The target is the competence protein TfoX from an unclassified *Treponema*, in a sequence that may be only one domain of the protein. The binder is a nanobody of 116 residues.

Target sequence, TfoX: MTSVRDLANIGSVVAAELESVGIETAEELRALGSVRAGIVLKANHFHVCASKLYGLEGAIRGVRWHDIPEDERRRLRRELEGFGGDSQG

Starting binder sequence: QVQLVESGGGLVRTGGSLRLSCAASGSTSPYKRFKWYRQAPGLQREWIATINRGPINLYASSVEGRFTGSRENEETVYLYLNNLEPEDTAVYYCEVTLEDTGETYWGQGTQVTVSS

The two are predicted to dock like this:
């Protein structure tokens, strides 16, 4: 199993956040999906900006997040907003 | 020594439901989180659910909406399997993580078989 800490686009801060909510491996992140991972992070009071969401998706795809097409990036942001509100305390 | 025992597996028809349970024992430290995995014949073990201490559980997209995890108490969790399909046939495993050490332990697995 490959740790989320070993994924491109995932820095140490984001890796720790993922681990703290139980997303520990690349397989788990891929099976959950970037949008659902973002929802879970927000529900656990972590800030999830657009670049963080794109980083999660880039890690899942194995590409740099800049290489994700703009229309797909926009779709990801809409999905995150559509599944739940931003939980900010 | 920490021990996990899964139970509740069995044979069901397509569309049926089962409740799996996982009971941990033998630790003096709290159990941080439980995870459910499954392994179908000839396939690699697949993560399907994480039951955290808090109210938010995680599910693989393949089972989202059909499987629901819950925590009965500190040592026991359930996984409710609904709308089962033949593709859900697998041995289901539970894993627990200890809070103080980060060590993980696995159960022996429980067989779920879904027939047409």
């Amino acid at each position: 199993m490959t740790s989320v800490r070993d994924l491109a686009n995932i820095g140490s801060v984001v890796a720790a956040e993922l681990e703290s909510v139980g997303i520990e491996t690349a397989e788990e992140l891929r099976a959950l999906g970037s949008v659902r991972a973002g929802i879970v992070l927000k529900a656990n009071h972590f800030h999830v900006c657009a670049s963080k969401l794109y980083g999660l998706e880039g890690a899942i795809r194995g590409v740099r997040w800049h290489d994700i097409p703009e229309d797909e990036r926009r779709r990801l942001r809409r999905e995150l907003e559509g599944f739940g509100g931003d939980s900010q305390g | 020594q920490v021990q996990l025992v899964e139970s509740g597996g069995g044979l069901v028809r397509t569309g049926g439901s089962l409740r799996l349970s996982c009971a941990a024992s033998g630790s003096t430290s709290p159990y941080k989180r439980f995870k459910w995995y499954r392994q179908a014949p000839g396939l690699q073990r697949e993560w399907i659910a994480t039951i955290n201490r808090g109210p938010i559980n995680l599910y693989a997209s393949s089972v989202e909406g059909r499987f629901t995890g819950s925590r009965e108490n500190e040592e026991t969790v359930y996984l409710y399997l609904n709308n089962l399909e033949p593709e859900d046939t697998a041995v289901y495993y539970c894993e627990v993580t200890l809070e103080d050490t980060g060590e993980t332990y696995w159960g022996q697995g429980t067989q779920v078989t879904v027939s047409s």

The structures and the outcomes below are all computed, none measured, and whether any of these designs binds in reality is unknown. Binder residues are numbered sequentially along the chain shown, not by an antibody scheme.

The site on the target is a helical surface broken by a short loop. E19, S20 and V21 end one helix, G22, I23 and E24 form the loop, and E27, E28, A31, L32, R36, V40, A43 and N44 lie on the helices that follow. It therefore combines an acidic patch (E19, E24, E27, E28) with an apolar one (V21, I23, A31, L32, V40, A43). In the starting model, R33 in CDR1 of the binder hydrogen-bonds to the backbone of target E19 and rests against G22, while K35 forms salt bridges with E24 and E28. In CDR2, N52 hydrogen-bonds to the backbone of V21, I56 lies against V40 and A43, and L58 against G22 and V40. From the framework, W47 covers E28, A31 and L32, S61 hydrogen-bonds to the backbone of A31, and E64 pairs with R36.

The first substitution is T50D, in CDR2. Introduce it and what you get is a large predicted decline in binding, so T50 stays. T50 makes only slight contact with target G22, and D50 is not placed reliably enough for its contacts to be read. A likely reason is charge: aspartate brings a negative charge to a surface already rich in glutamates.

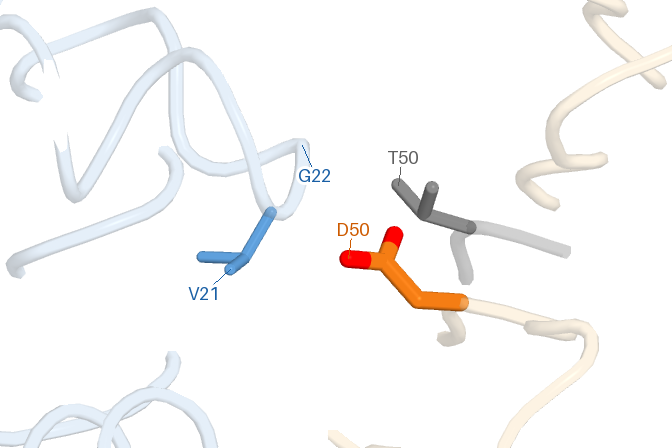
Close-up of T50D, with the old side chain in gray, the new one in orange and target residues V21 and G22 in blue. These views use one predicted model apiece and draw its polar contacts as dashes; the text goes by what most predictions agree on, which may be fewer bonds.

The next mutant carries N52Q, also in CDR2. Binding of this binder to the target, given N52Q, is predicted to rise, and Q52 is carried forward. N52 hydrogen-bonds to the backbone of target V21, and Q52 does the same. Glutamine keeps the amide and adds length, which may suit the site, but the contacts themselves do not explain the gain.

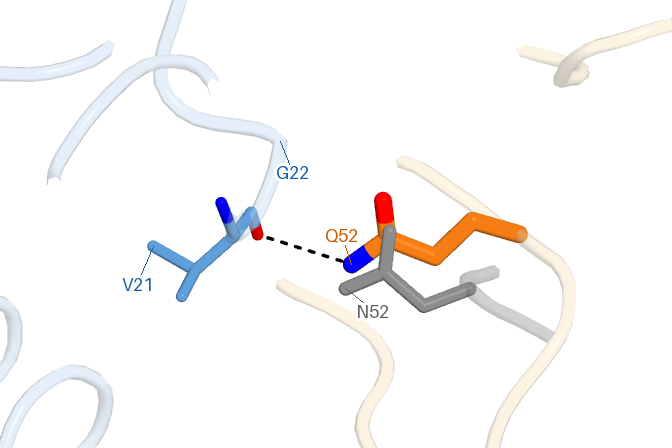
Close-up of N52Q beside target residues V21 and G22.

Two substitutions follow together, R33L in CDR1 and T50I in CDR2. The R33L + T50I mutant should, by prediction, bind the target far less avidly than the best design so far, and neither change is kept. In that design R33 forms a salt bridge with target E24, and T50 only grazes G22. Neither L33 nor I50 is modelled with confidence. Leucine cannot replace the positive charge of arginine, which probably matters here, although the pair does not show how much each change contributes.

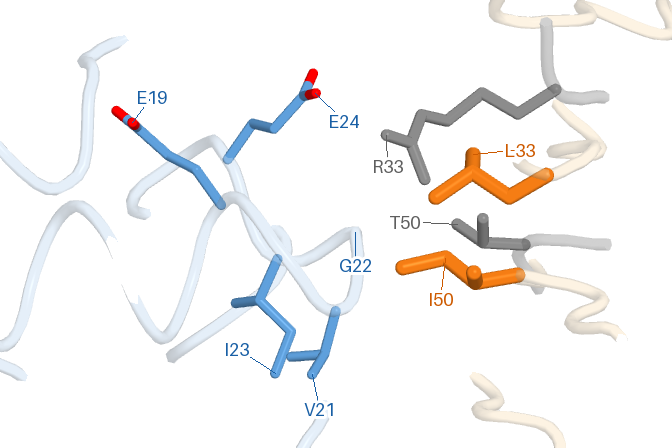
Close-up of R33L and T50I, with target residues E19, V21, G22, I23 and E24.

L98P moves to CDR3. Introduce it and what you get is a predicted improvement in binding, so P98 joins Q52 in the best design so far. Neither L98 nor P98 has a steady contact with the target. Elsewhere, R33 regains its hydrogen bond to the backbone of target E19, while E64 no longer lies against R36. Proline may stiffen the loop, but the contacts do not establish why the change helps.

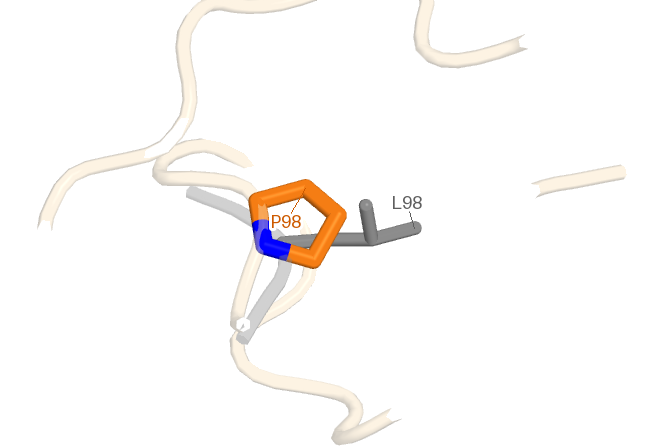
Close-up of L98P, where no target residue is close enough to be drawn.

K35F in CDR1 and I56S in CDR2 are made together. Binding of this binder to the target, given K35F + I56S, is predicted to drop sharply, and both are set aside. K35 forms salt bridges with target E24 and E28, and I56 lies against V40 and A43; the model places neither F35 nor S56 with confidence. Phenylalanine has no charge to offer the two glutamates, a plausible source of the loss, but the share due to I56S cannot be separated.

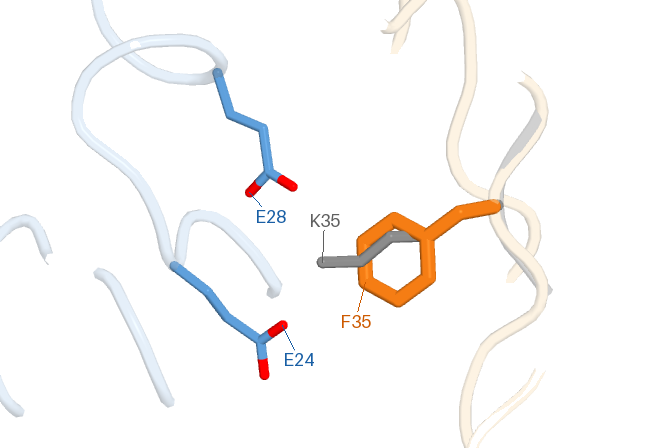
Close-up of K35F, laid onto the earlier design's pose, with target residues E24 and E28.

Another pair, P55L and Y59F, falls within CDR2. The P55L + Y59F mutant should, by prediction, bind the target more avidly than the best design so far, and both substitutions are carried forward. P55 has no steady contact, whereas L55 rests against target V21. Y59 and F59 alike make only light contact with L32. W47 now also covers E27, while I56 loses its packing against V40 and A43. Leucine beside valine is a sound apolar match, but the gain belongs to the pair.

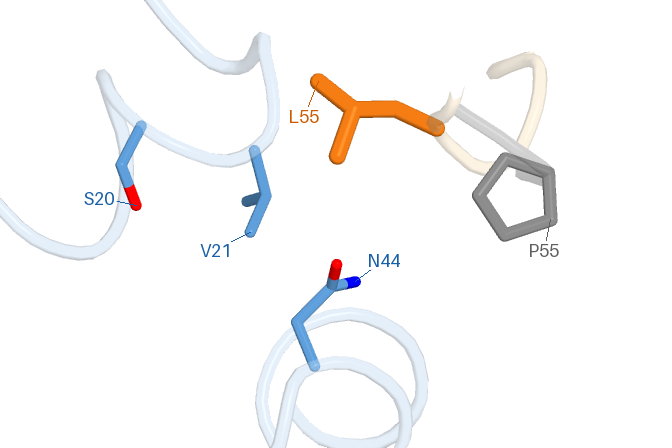
Close-up of P55L, with target residues S20, V21 and N44.

L55F and L58T, again in CDR2, are tried next. Introduce them together and what you get is a large predicted decline in binding, so both leucines remain. L55 rests against target V21, and L58 against G22 and V40. Neither F55 nor T58 has a reliable modelled position. Threonine is smaller and more polar than leucine, which may suit the apolar contact poorly, but this mutant alone cannot say which substitution costs more.

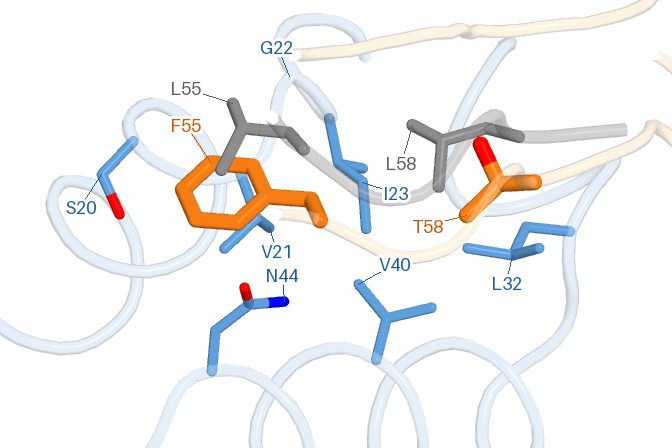
Close-up of L55F and L58T, with target residues S20, V21, G22, I23, L32, V40 and N44.

L58A tests position 58 by itself. Binding of this binder to the target, given L58A, is predicted to drop sharply, and L58 stays. In place of L58's packing against target G22 and V40, A58 has only light contact with I23 and V40. R33 loses its hydrogen bond to the backbone of E19, and W47 loses both its packing against E27 and its backbone hydrogen bond to that residue. New contacts from Y37 to E28, T50 to G22 and Q52 to the backbone of S20 do not compensate in the prediction. Alanine is probably too small to fill the space leucine occupies.

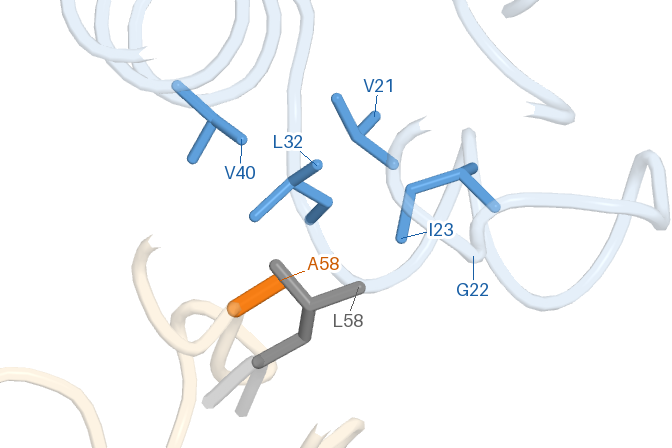
Close-up of L58A, with target residues V21, G22, I23, L32 and V40.

R33I and L58F combine a change in CDR1 with one in CDR2. The R33I + L58F mutant should, by prediction, bind the target far less avidly than the best design so far, and it is not adopted. R33 holds the backbone of target E19, rests against G22 and pairs with E24; I33 has no steady contact. F58 spreads over G22, I23, L32 and V40, and I56 regains V40, but W47 loses its contacts with E27. The missing positive charge at position 33 is a likely contributor, though the two effects are not separated.

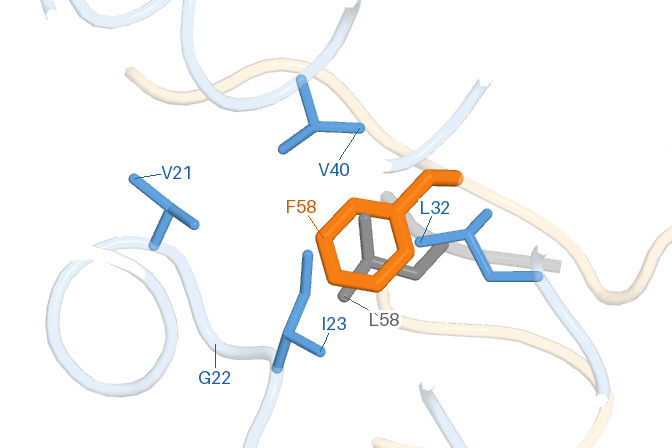
Close-up of L58F, with target residues V21, G22, I23, L32 and V40.

Q52M returns to a position already changed once. Introduce it and what you get is a large predicted decline in binding, so Q52 stays. The hydrogen bond from Q52 to the backbone of target V21 disappears, and M52 only brushes G22. R33 also loses its hydrogen bond to E19 and its packing against G22, and W47 its packing against E27. Methionine is similar in length to glutamine but lacks the amide, so polarity is the likely issue.

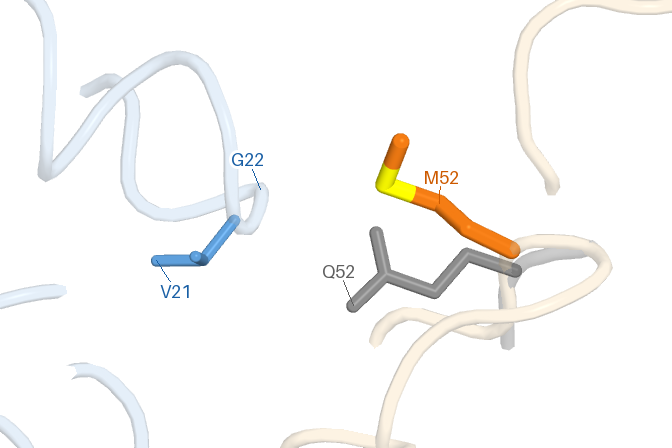
Close-up of Q52M, with target residues V21 and G22.

L58M and F59R are neighbouring substitutions in CDR2. Binding of this binder to the target, given L58M + F59R, is predicted to drop sharply, and neither is kept. L58 packs against target G22 and V40, while F59 lightly meets L32; M58 and R59 have no dependable modelled position. Arginine puts a charge near apolar L32, which may be unfavourable, but the contribution of methionine remains unknown.

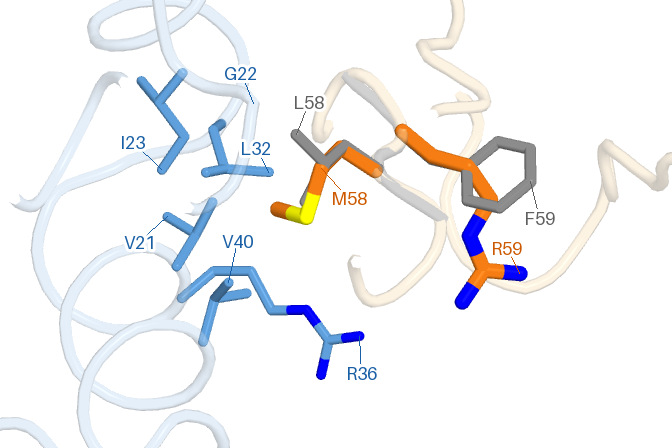
Close-up of L58M and F59R, laid onto the earlier design's pose, with target residues V21, G22, I23, L32, R36 and V40.

L55F now appears without a partner. The L55F mutant should, by prediction, bind the target far less avidly than the best design so far, so L55 remains, and this substitution alone is enough to cause a large predicted loss. F55 in fact touches more of the target than L55 does, lying against S20, V21 and N44 rather than V21 only, while W47 loses its packing against E27. The broader aromatic ring may fit less well than leucine, but the contacts leave the size of the drop largely unexplained.

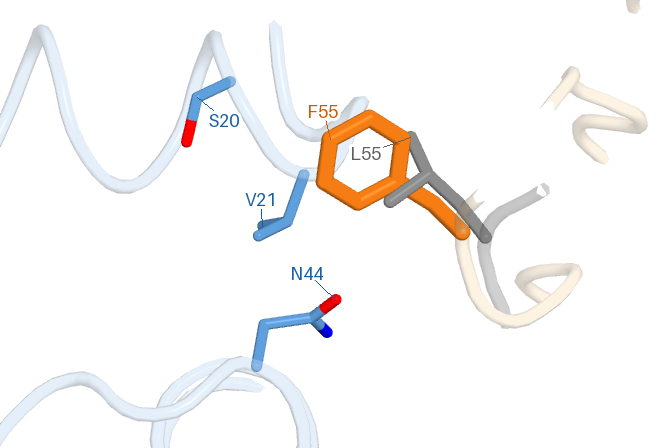
Close-up of L55F, with target residues S20, V21 and N44.

L58F and F59I are then made together. Introduce them and what you get is a large predicted decline in binding, and the best design so far is unchanged. F58 again extends across target G22, I23, L32 and V40, beyond the G22 and V40 reached by L58. I59 keeps the slight contact of F59 with L32, and I56 gains A43. R33, however, loses its hydrogen bond to E19, and W47 its packing against E27. Phenylalanine may be too bulky here, but the pair prevents a firm assignment.

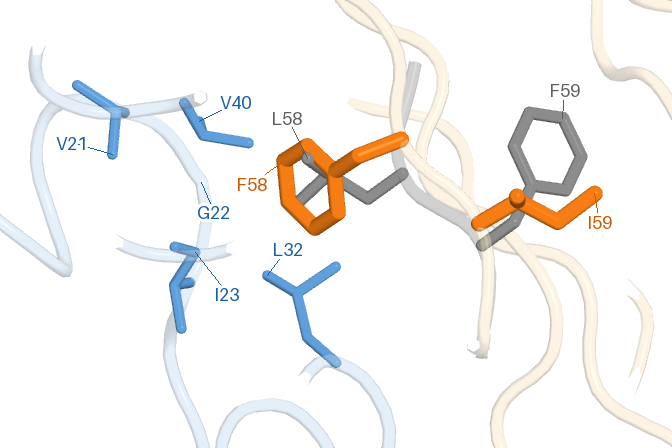
Close-up of L58F and F59I, with target residues V21, G22, I23, L32 and V40.

I56Y examines the edge of CDR2. Binding of this binder to the target, given I56Y, is predicted to stay about level, and I56 is retained. I56 touches target A43 and N44 only lightly, whereas Y56 packs against A43. The larger aromatic side chain finds a somewhat firmer contact, apparently without a net benefit.

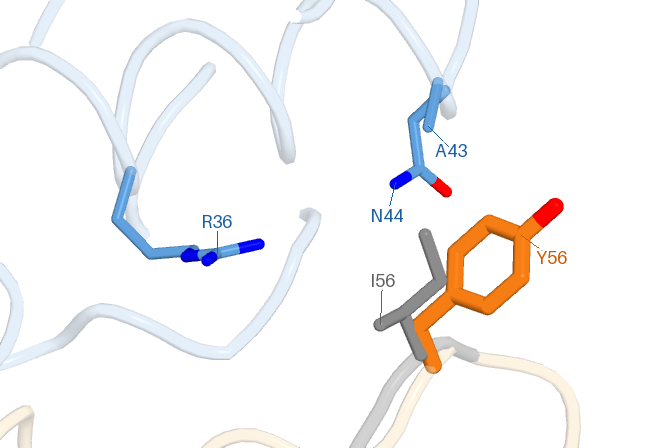
Close-up of I56Y, with target residues R36, A43 and N44.

R33W isolates position 33. The R33W mutant should, by prediction, bind the target far less avidly than the best design so far, and R33 stays. W33 still lies against target G22 and E24 and hydrogen-bonds to E24, but the salt bridge with E24 and the hydrogen bond to the backbone of E19 are gone. L55 also loses its packing against V21. Tryptophan offers bulk and a hydrogen bond but no positive charge, which is the likely shortfall.

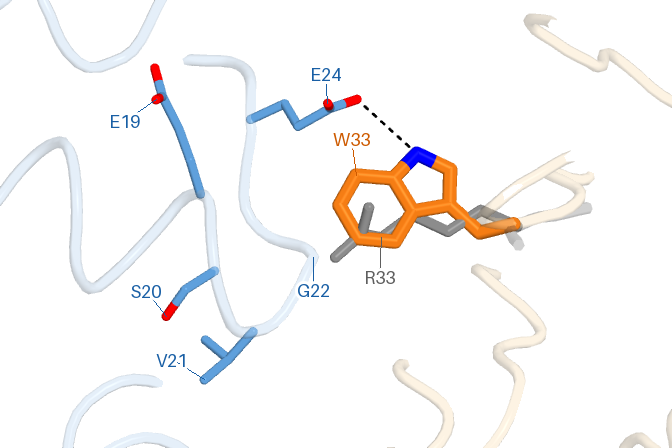
Close-up of R33W, with target residues E19, S20, V21, G22 and E24.

L55W places a different aromatic residue at position 55. Introduce it and what you get is a predicted decline in binding, so L55 is kept. W55 retains the contact with target V21 and adds N44, and R33 gains a hydrogen bond to the backbone of S20. The extra contacts do not explain the decline; a large aromatic side chain may simply fit less well than leucine.

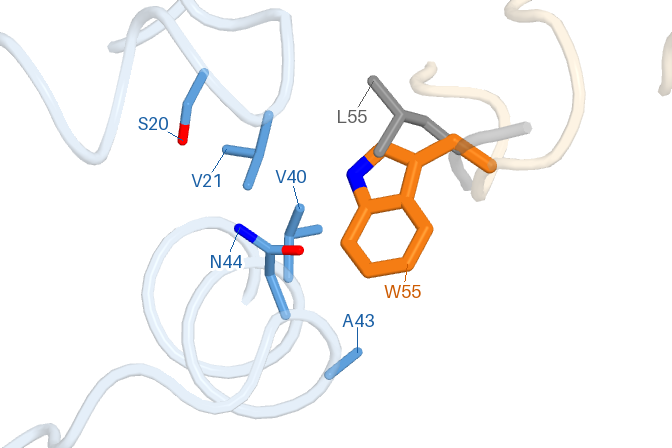
Close-up of L55W, with target residues S20, V21, V40, A43 and N44.

I56T and F59W are paired next. Binding of this binder to the target, given I56T + F59W, is predicted to drop, and neither is adopted. I56 lightly touches target A43 and N44, while T56 reaches only N44; W59, like F59, has slight contact with L32. Threonine offers less apolar surface than isoleucine, a possible factor, but the pair leaves the cause open.

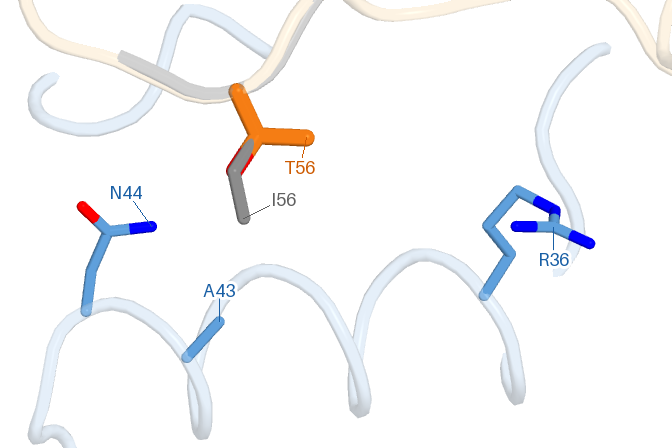
Close-up of I56T, with target residues R36, A43 and N44.

L58W is the last substitution. The L58W mutant should, by prediction, bind the target far less avidly than the best design so far, and L58 stays. L58 rests against target G22 and V40, while W58 has no trustworthy position in the model. Tryptophan is much larger than leucine and is probably too bulky for this space.

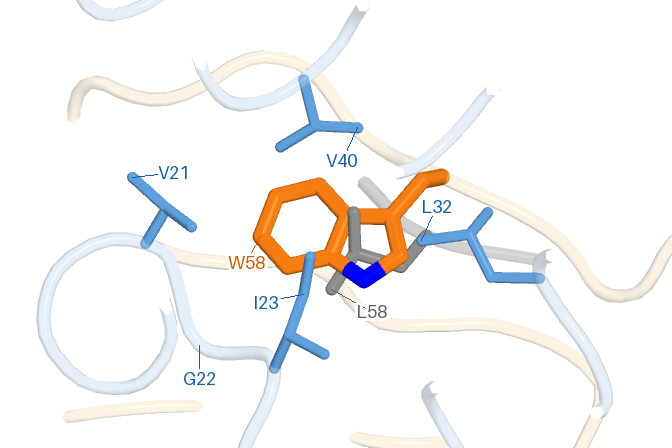
Close-up of L58W, with target residues V21, G22, I23, L32 and V40.

The best design overall is therefore the P55L + Y59F mutant, which also carries N52Q and L98P. It is predicted to bind far better than the starting design, and its modelled interface is confident.

Final binder sequence: QVQLVESGGGLVRTGGSLRLSCAASGSTSPYKRFKWYRQAPGLQREWIATIQRGLINLFASSVEGRFTGSRENEETVYLYLNNLEPEDTAVYYCEVTPEDTGETYWGQGTQVTVSS

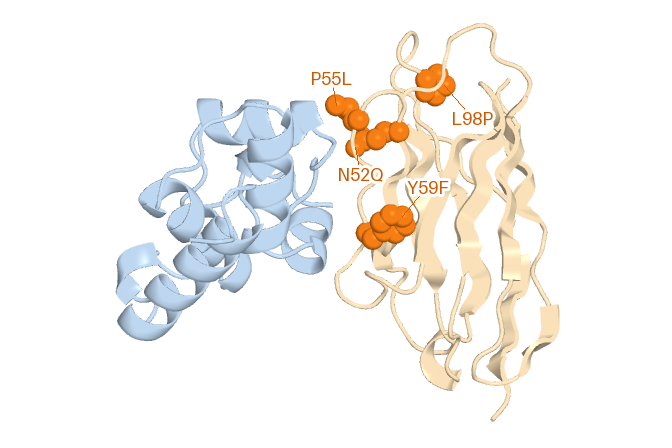
The whole final complex, with the target in pale blue, the binder in pale orange and the side chains that differ from the start as orange spheres.

What this target wants from a binder, so far as the predictions show, is positive charge over its glutamates and well-sized apolar side chains beside them. At position 33 they favor arginine, which meets E19, G22 and E24: tryptophan alone is much worse, and leucine and isoleucine fare badly in pairs. Lysine at 35 suits E24 and E28, though its only replacement was tested alongside another change. Position 52 calls for a polar side chain that can hydrogen-bond to the backbone of V21, with glutamine favored over asparagine and methionine strongly disfavored.

Leucine is the best residue tried at 58, against G22 and V40. Alanine and tryptophan each fail there alone in the predictions, and threonine, methionine and phenylalanine appear only in losing pairs. Leucine also serves position 55 beside V21, where phenylalanine and tryptophan are both predicted to be worse despite touching more of the target; its advantage over proline is seen only together with Y59F. Position 56 tolerates tyrosine, while the evidence at 59 is too entangled for a firm rule. Proline at 98 is favored without a contact to explain it. W47 and S61, never varied here, complete the modelled interface around E27, E28 and A31 and are sensible to keep. The predictions advise against an acidic residue at 50, against giving up the charge at 33, and against judging a substitution by how much surface it touches.